# Shaping a minibinder against a PadR-domain protein

The starting design was a 93-residue minibinder that rested mainly through its fourth and fifth helices on the target, a transcription regulator PadR N-terminal domain-containing protein from the TACK group. All structures and binding effects described here were computed rather than measured.

Target sequence: MTRPKRETEKVEDLVWKDLAPYIILALLEKEPLHGYGVKKKILELSHAKMGSTTIYAIIYSLMKLGLVEGVWQDRRKVYKLTDKGKYVLDISRKAISQTITA

Starting design: ESVFARYIELLIEYLRENGLDDLADQMARYFGDPGTSLAEAAYEFLSSLTDEQEDIFFDVLFEFAQEMEDAGDDSPDRFFLAMMRGNAADYLD

Helix 4 ran from the target's Tyr36 and Lys39 past Tyr56 and Tyr60 to Lys64, also reaching the target's strand residues Trp72, Arg76, Lys77 and Tyr79. Helix 5 lay along target Thr53, Ala57 and Tyr60. The binder's Phe58, Phe62, Phe80 and Met84 formed a nonpolar patch, while its acidic side chains paired with the target's basic ones.

## D77K and N87H

The first mutant replaced binder Asp77, which hydrogen-bonded to target Tyr60 and formed a salt bridge with Lys64, and binder Asn87, which touched target Thr53. Its predicted binding was weaker than that of the starting design, which remained the current lead. No reliable pose emerged. A lysine facing Lys64 probably turned attraction into repulsion, although the histidine may have contributed.

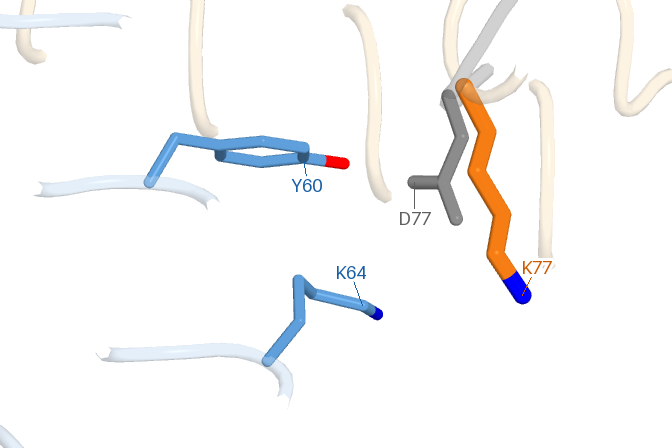
D77K beside target Tyr60 and Lys64, with the old side chain in gray, the new one in orange and target residues in blue. Only one of the repeated predictions is pictured each time, with dashes for its possible hydrogen bonds; some don't hold up in repeat predictions, and the text doesn't count them.

## F62I

Phe62, on binder helix 4, lay against target Tyr56, Ile59, Tyr60, Met63 and Tyr79. The binder with F62I was expected to bind more avidly, and it became the current lead. Isoleucine touched only Tyr60 and Met63, while binder Asp55 took over from Asp51 in pairing with target Lys39. The smaller hydrophobic side chain may have let the helix settle better, even with fewer contacts of its own.

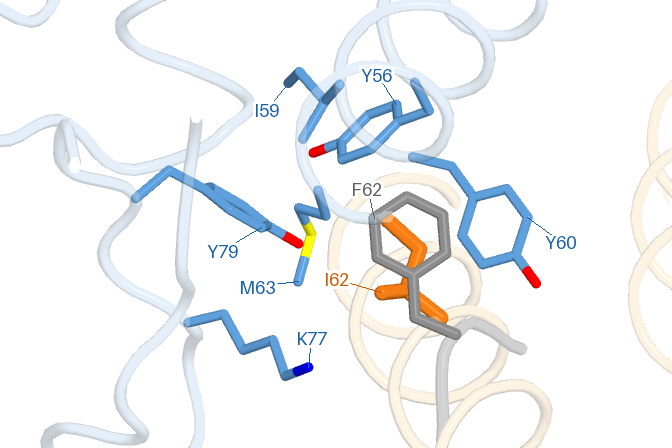
F62I among target Tyr56, Ile59, Tyr60, Met63, Lys77 and Tyr79.

## F80Y

Phe80, on binder helix 5, rested on target Ala57 and Tyr60. With F80Y, the modelled association deteriorated, and the swap was dropped. The added hydroxyl hydrogen-bonded to the backbone of target Tyr56, but the Ala57 contact disappeared and the binder shifted, losing contacts along helix 4. Accommodating the hydroxyl apparently cost more than its bond returned.

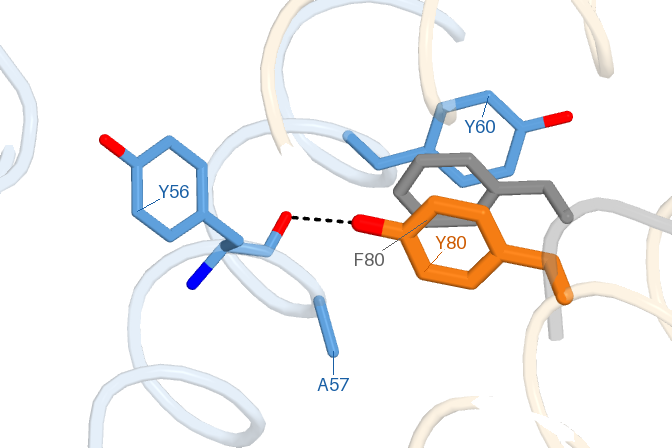
F80Y beside target Tyr56, Ala57 and Tyr60.

## L81F

The neighbouring binder residue, Leu81, had no lasting contact with the target. Predicted binding of the L81F mutant was stronger, making it the current lead. The new ring reached target Ala57 and Tyr60, and binder Asp77 now nestled against target Lys64. Phenylalanine probably widened the nonpolar patch onto surface that leucine had not covered.

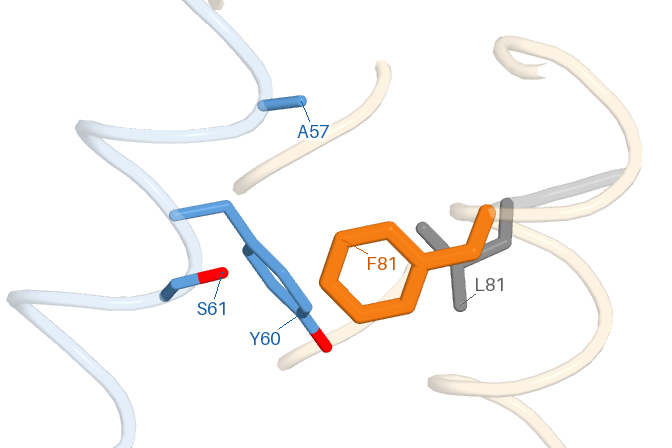
L81F beside target Ala57, Tyr60 and Ser61.

## F80Y

The tyrosine swap was next made with Phe81 in place, where binder Phe80 still touched target Ala57 and Tyr60. This mutant was expected to bind less avidly than the current lead and was set aside. Tyrosine again traded the Ala57 contact for a bond to the target's Tyr56 backbone, suggesting that the site suited a plain phenyl ring with either neighbour.

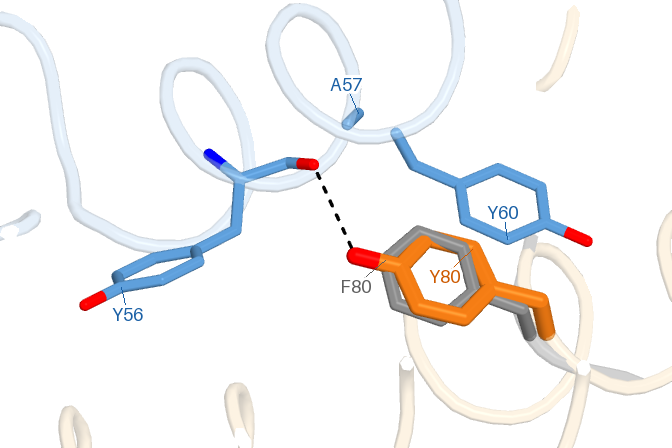
F80Y with target Tyr56, Ala57 and Tyr60.

## D59Y

Binder Asp59, on helix 4, lay against target Trp72 and Lys77 and hydrogen-bonded to Tyr79 and the Lys77 backbone. With D59Y, the predicted association deteriorated sharply, and the current lead stood. The mutant could not be placed with confidence. A short carboxylate can accept hydrogen bonds from several directions, and a bulky, neutral tyrosine probably could not reproduce that attachment to the strands.

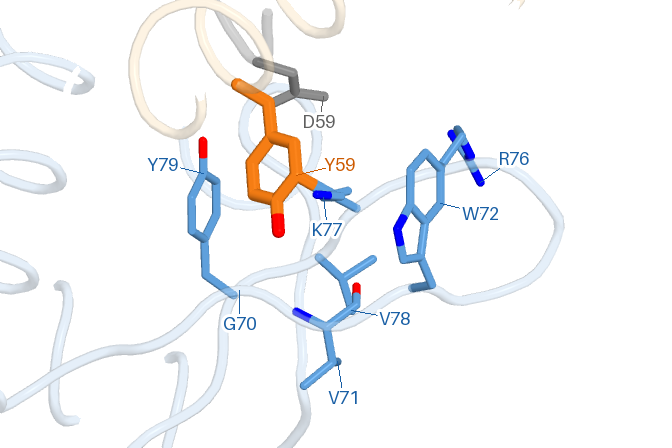
D59Y beside target Gly70, Val71, Trp72, Arg76, Lys77, Val78 and Tyr79.

## E54N and E69Q

These swaps replaced acids with amides on binder helix 4, where Glu54 hydrogen-bonded to target Ser52 and Glu69 formed a salt bridge with target Lys64. Computed binding was on par with that of the current lead, and neither swap was kept. Asn54 still touched Ser52, Gln69 hydrogen-bonded to Lys64, and binder Asp59 gained a salt bridge to target Arg76. Neutral polar groups seemed adequate, perhaps helped by that new pairing.

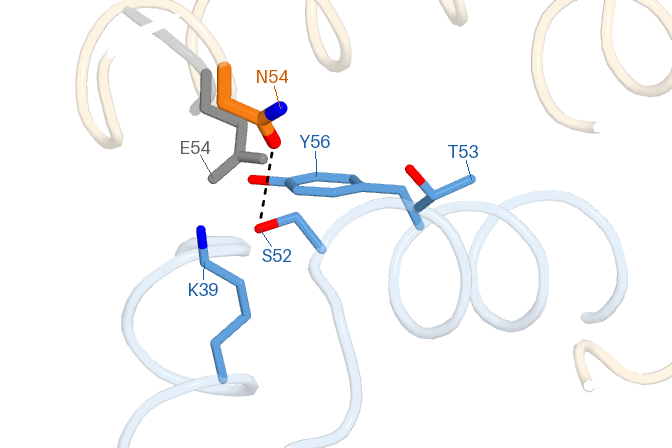
E54N near target Lys39, Ser52, Thr53 and Tyr56.

## I8V and I62F

This mutant shortened binder Ile8, which had no regular target contact from helix 1, and restored phenylalanine in place of Ile62, which touched target Tyr60, Met63 and Tyr79. It was expected to bind less avidly and was discarded. The ring regained target Tyr56 and Ile59, but binder Asp55 lost its bridge to target Lys39, and binder Gln66 its bond to target Lys77. Although I8V came along, the earlier single swap pointed to position 62 as the likely cause.

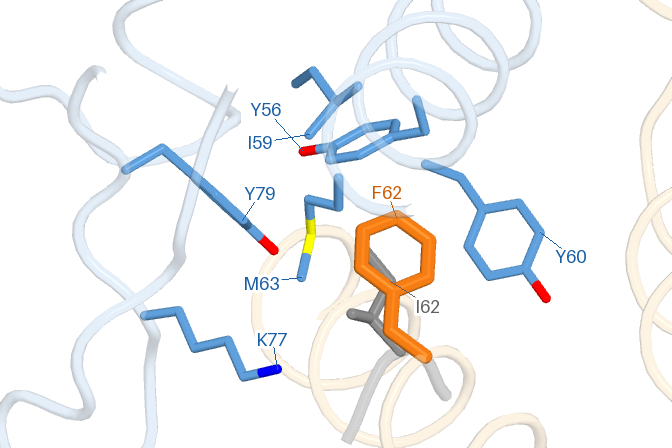
I62F among target Tyr56, Ile59, Tyr60, Met63, Lys77 and Tyr79.

## G19R

Gly19 sat in a binder loop without a consistent target partner. With G19R, the modelled association seemed to hold, and the current lead was unchanged. The arginine only grazed target Arg75, while binder Val60 picked up a contact with target Trp72. The position was probably too peripheral for the like charges to matter much.

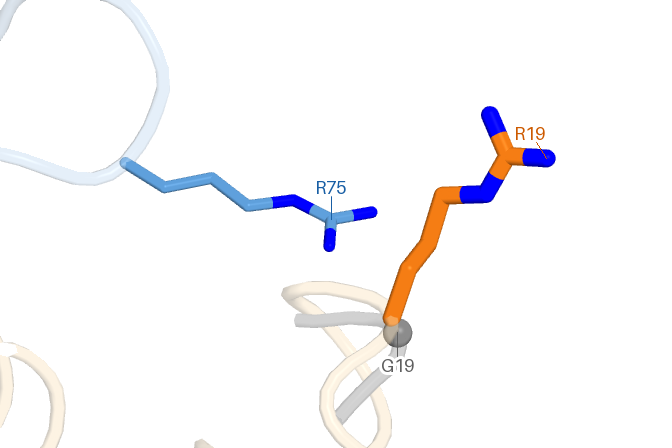
G19R near target Arg75.

## F80E

Here a carboxylate replaced the binder ring that covered target Ala57 and Tyr60. Predicted binding of the F80E mutant was far weaker than that of the current lead, so Phe80 stayed. Glutamate found no stable contact, and the binder's salt bridge from Asp55 and hydrogen bond from Gln66 were lost too. Burying a charge means stripping away its water, a cost this largely nonpolar patch presumably could not repay.

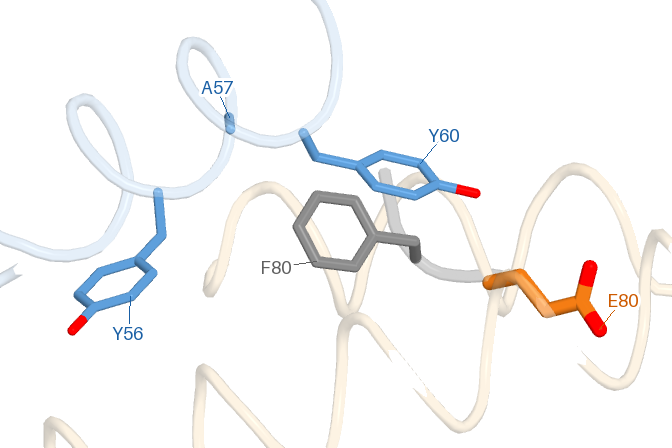
F80E beside target Tyr56, Ala57 and Tyr60.

## I62P and D77N

Binder Ile62 touched target Tyr60, Met63 and Tyr79, while binder Asp77 engaged target Tyr60 and Lys64. The binder with I62P and D77N was expected to bind much less avidly and was not kept. Pro62 touched only Tyr60, and Asn77 retained the hydrogen bond to Tyr60 but lost Lys64. Proline lacks a backbone amide hydrogen and may have disturbed helix 4, though its effect could not be separated from the lost salt bridge.

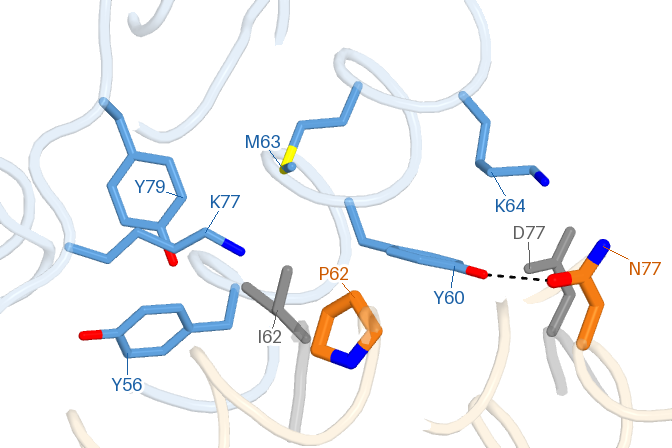
I62P and D77N with target Tyr56, Tyr60, Met63, Lys64, Lys77 and Tyr79.

## D77N and M84Q

Both swaps fell on binder helix 5, where Asp77 held target Tyr60 and Lys64, and Met84 lay on target Thr53 and Tyr56. With this pair, the predicted association deteriorated, and both were dropped. Asn77 made only a hydrogen bond to Lys64, Gln84 touched target Ala57, and binder Phe81 slipped off Tyr60. Either the missing charge or the added polarity at position 84 could have been responsible.

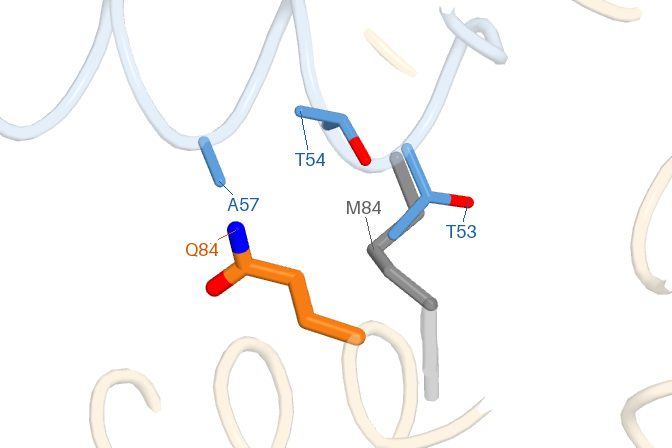
M84Q near target Thr53, Thr54 and Ala57, with the old binder laid onto the new pose.

## F80W and L92V

This mutant enlarged binder Phe80, over target Ala57 and Tyr60, and shortened the binder's loop residue Leu92, which touched target Lys17 and Thr54. Its computed binding was weaker, leaving the current lead in place. Tryptophan additionally reached target Tyr56, but valine lost touch with the target. Binder Asp77 and Phe81 stopped packing against Tyr60, and Glu69 lost its salt bridge. The larger ring may have crowded its neighbours, or the lost loop contacts may have mattered.

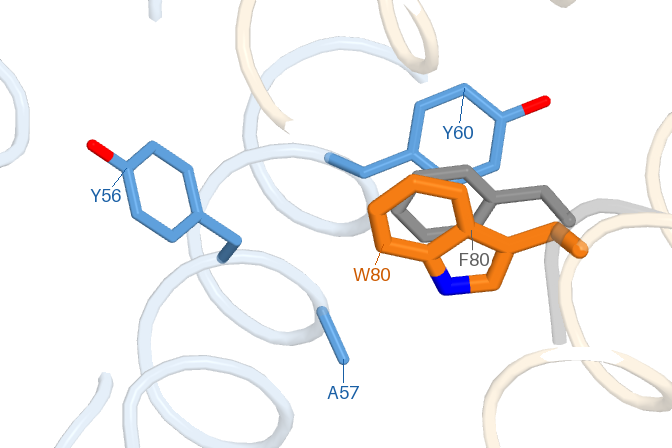
F80W beside target Tyr56, Ala57 and Tyr60.

## G19I and E69L

Hydrophobic residues replaced binder Gly19, which had no regular partner, and Glu69, which paired with target Lys64. The mutant was expected to bind less avidly and was set aside. Ile19 merely brushed target Arg75, Leu69 leaned on Lys64, and binder Asn87 left target Thr53. Since glutamine had been tolerated at position 69, losing all polar bonding to the lysine was a plausible cause, though neither swap was tested alone.

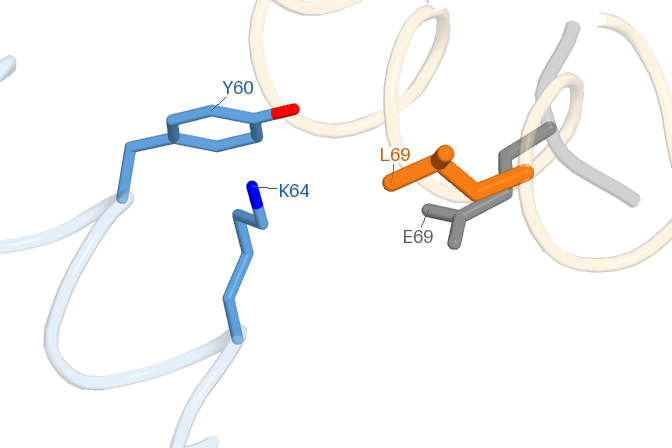
E69L beside target Tyr60 and Lys64.

## F58L and A88E

Binder Phe58, on helix 4, rested on target Thr53 and Tyr56, while binder Ala88, in a loop, just skimmed Thr53. With F58L and A88E, the predicted association improved, and this mutant became the current lead. Leu58 sat against target Ser52 and Tyr56, and Glu88 only grazed target Thr54. Leucine may have fitted better, or the extra acid may have suited the basic target, but the contacts did not settle which.

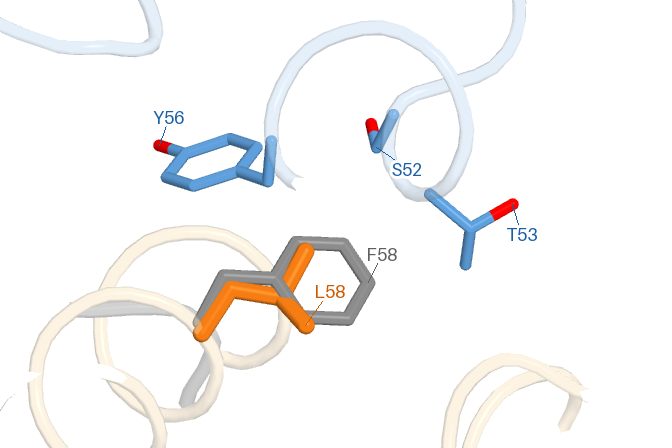
F58L beside target Ser52, Thr53 and Tyr56.

## N87K

In the current lead, the binder's loop residue Asn87 had no persistent target contact. Predicted binding of the N87K mutant was about equal to that of the lead, so the swap was not adopted. Lysine reached target Thr53, while binder Ile62 lost a contact with target Lys77. A contact gained at the edge apparently brought little net benefit.

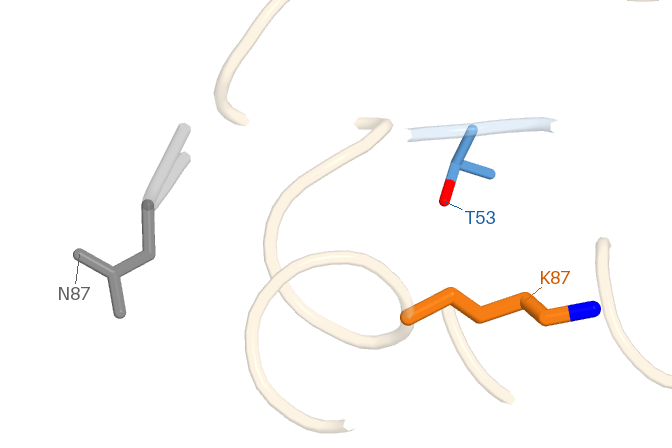
N87K near target Thr53, with the old binder laid onto the new pose.

## The final design

The best design overall carried F58L, F62I, L81F and A88E. It was predicted to bind far better than the starting design, with a confidently modelled interface.

Final sequence: ESVFARYIELLIEYLRENGLDDLADQMARYFGDPGTSLAEAAYEFLSSLTDEQEDIFLDVLIEFAQEMEDAGDDSPDRFFFAMMRGNEADYLD

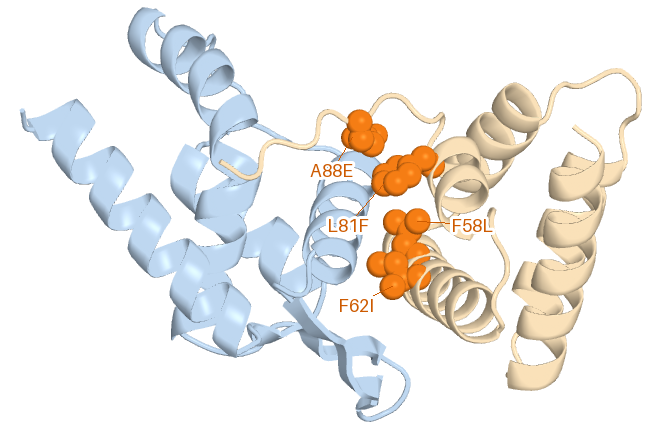
The whole final complex, with the target in pale blue, the binder in pale orange and side chains that differ from the start as orange spheres.

## What this target wants from a binder

The predictions favored well-fitted nonpolar side chains over the target's Tyr56, Ala57, Tyr60 and Met63. On the binder, that meant isoleucine over phenylalanine at 62 and phenylalanine at both 80 and 81. Leu58 and Met84 completed the patch, though the evidence for each came only from paired swaps.

Around this patch, the favored designs kept acidic binder residues: Asp55 facing target Lys39, Asp59 facing target Arg76, Lys77 and Tyr79, and Asp77 facing target Tyr60 and Lys64. Binder positions 54 and 69 accepted neutral amides, and basic residues at loop positions 19 and 87 made little difference.

The predictions argued against a hydroxyl or a negative charge at binder position 80 and against tyrosine at 59. With less certainty, because other swaps came along, they also disfavored proline at 62, leucine at 69, tryptophan at 80 and loss of the acid at 77. Overall, they rewarded matching shape and polarity more than simply adding contacts.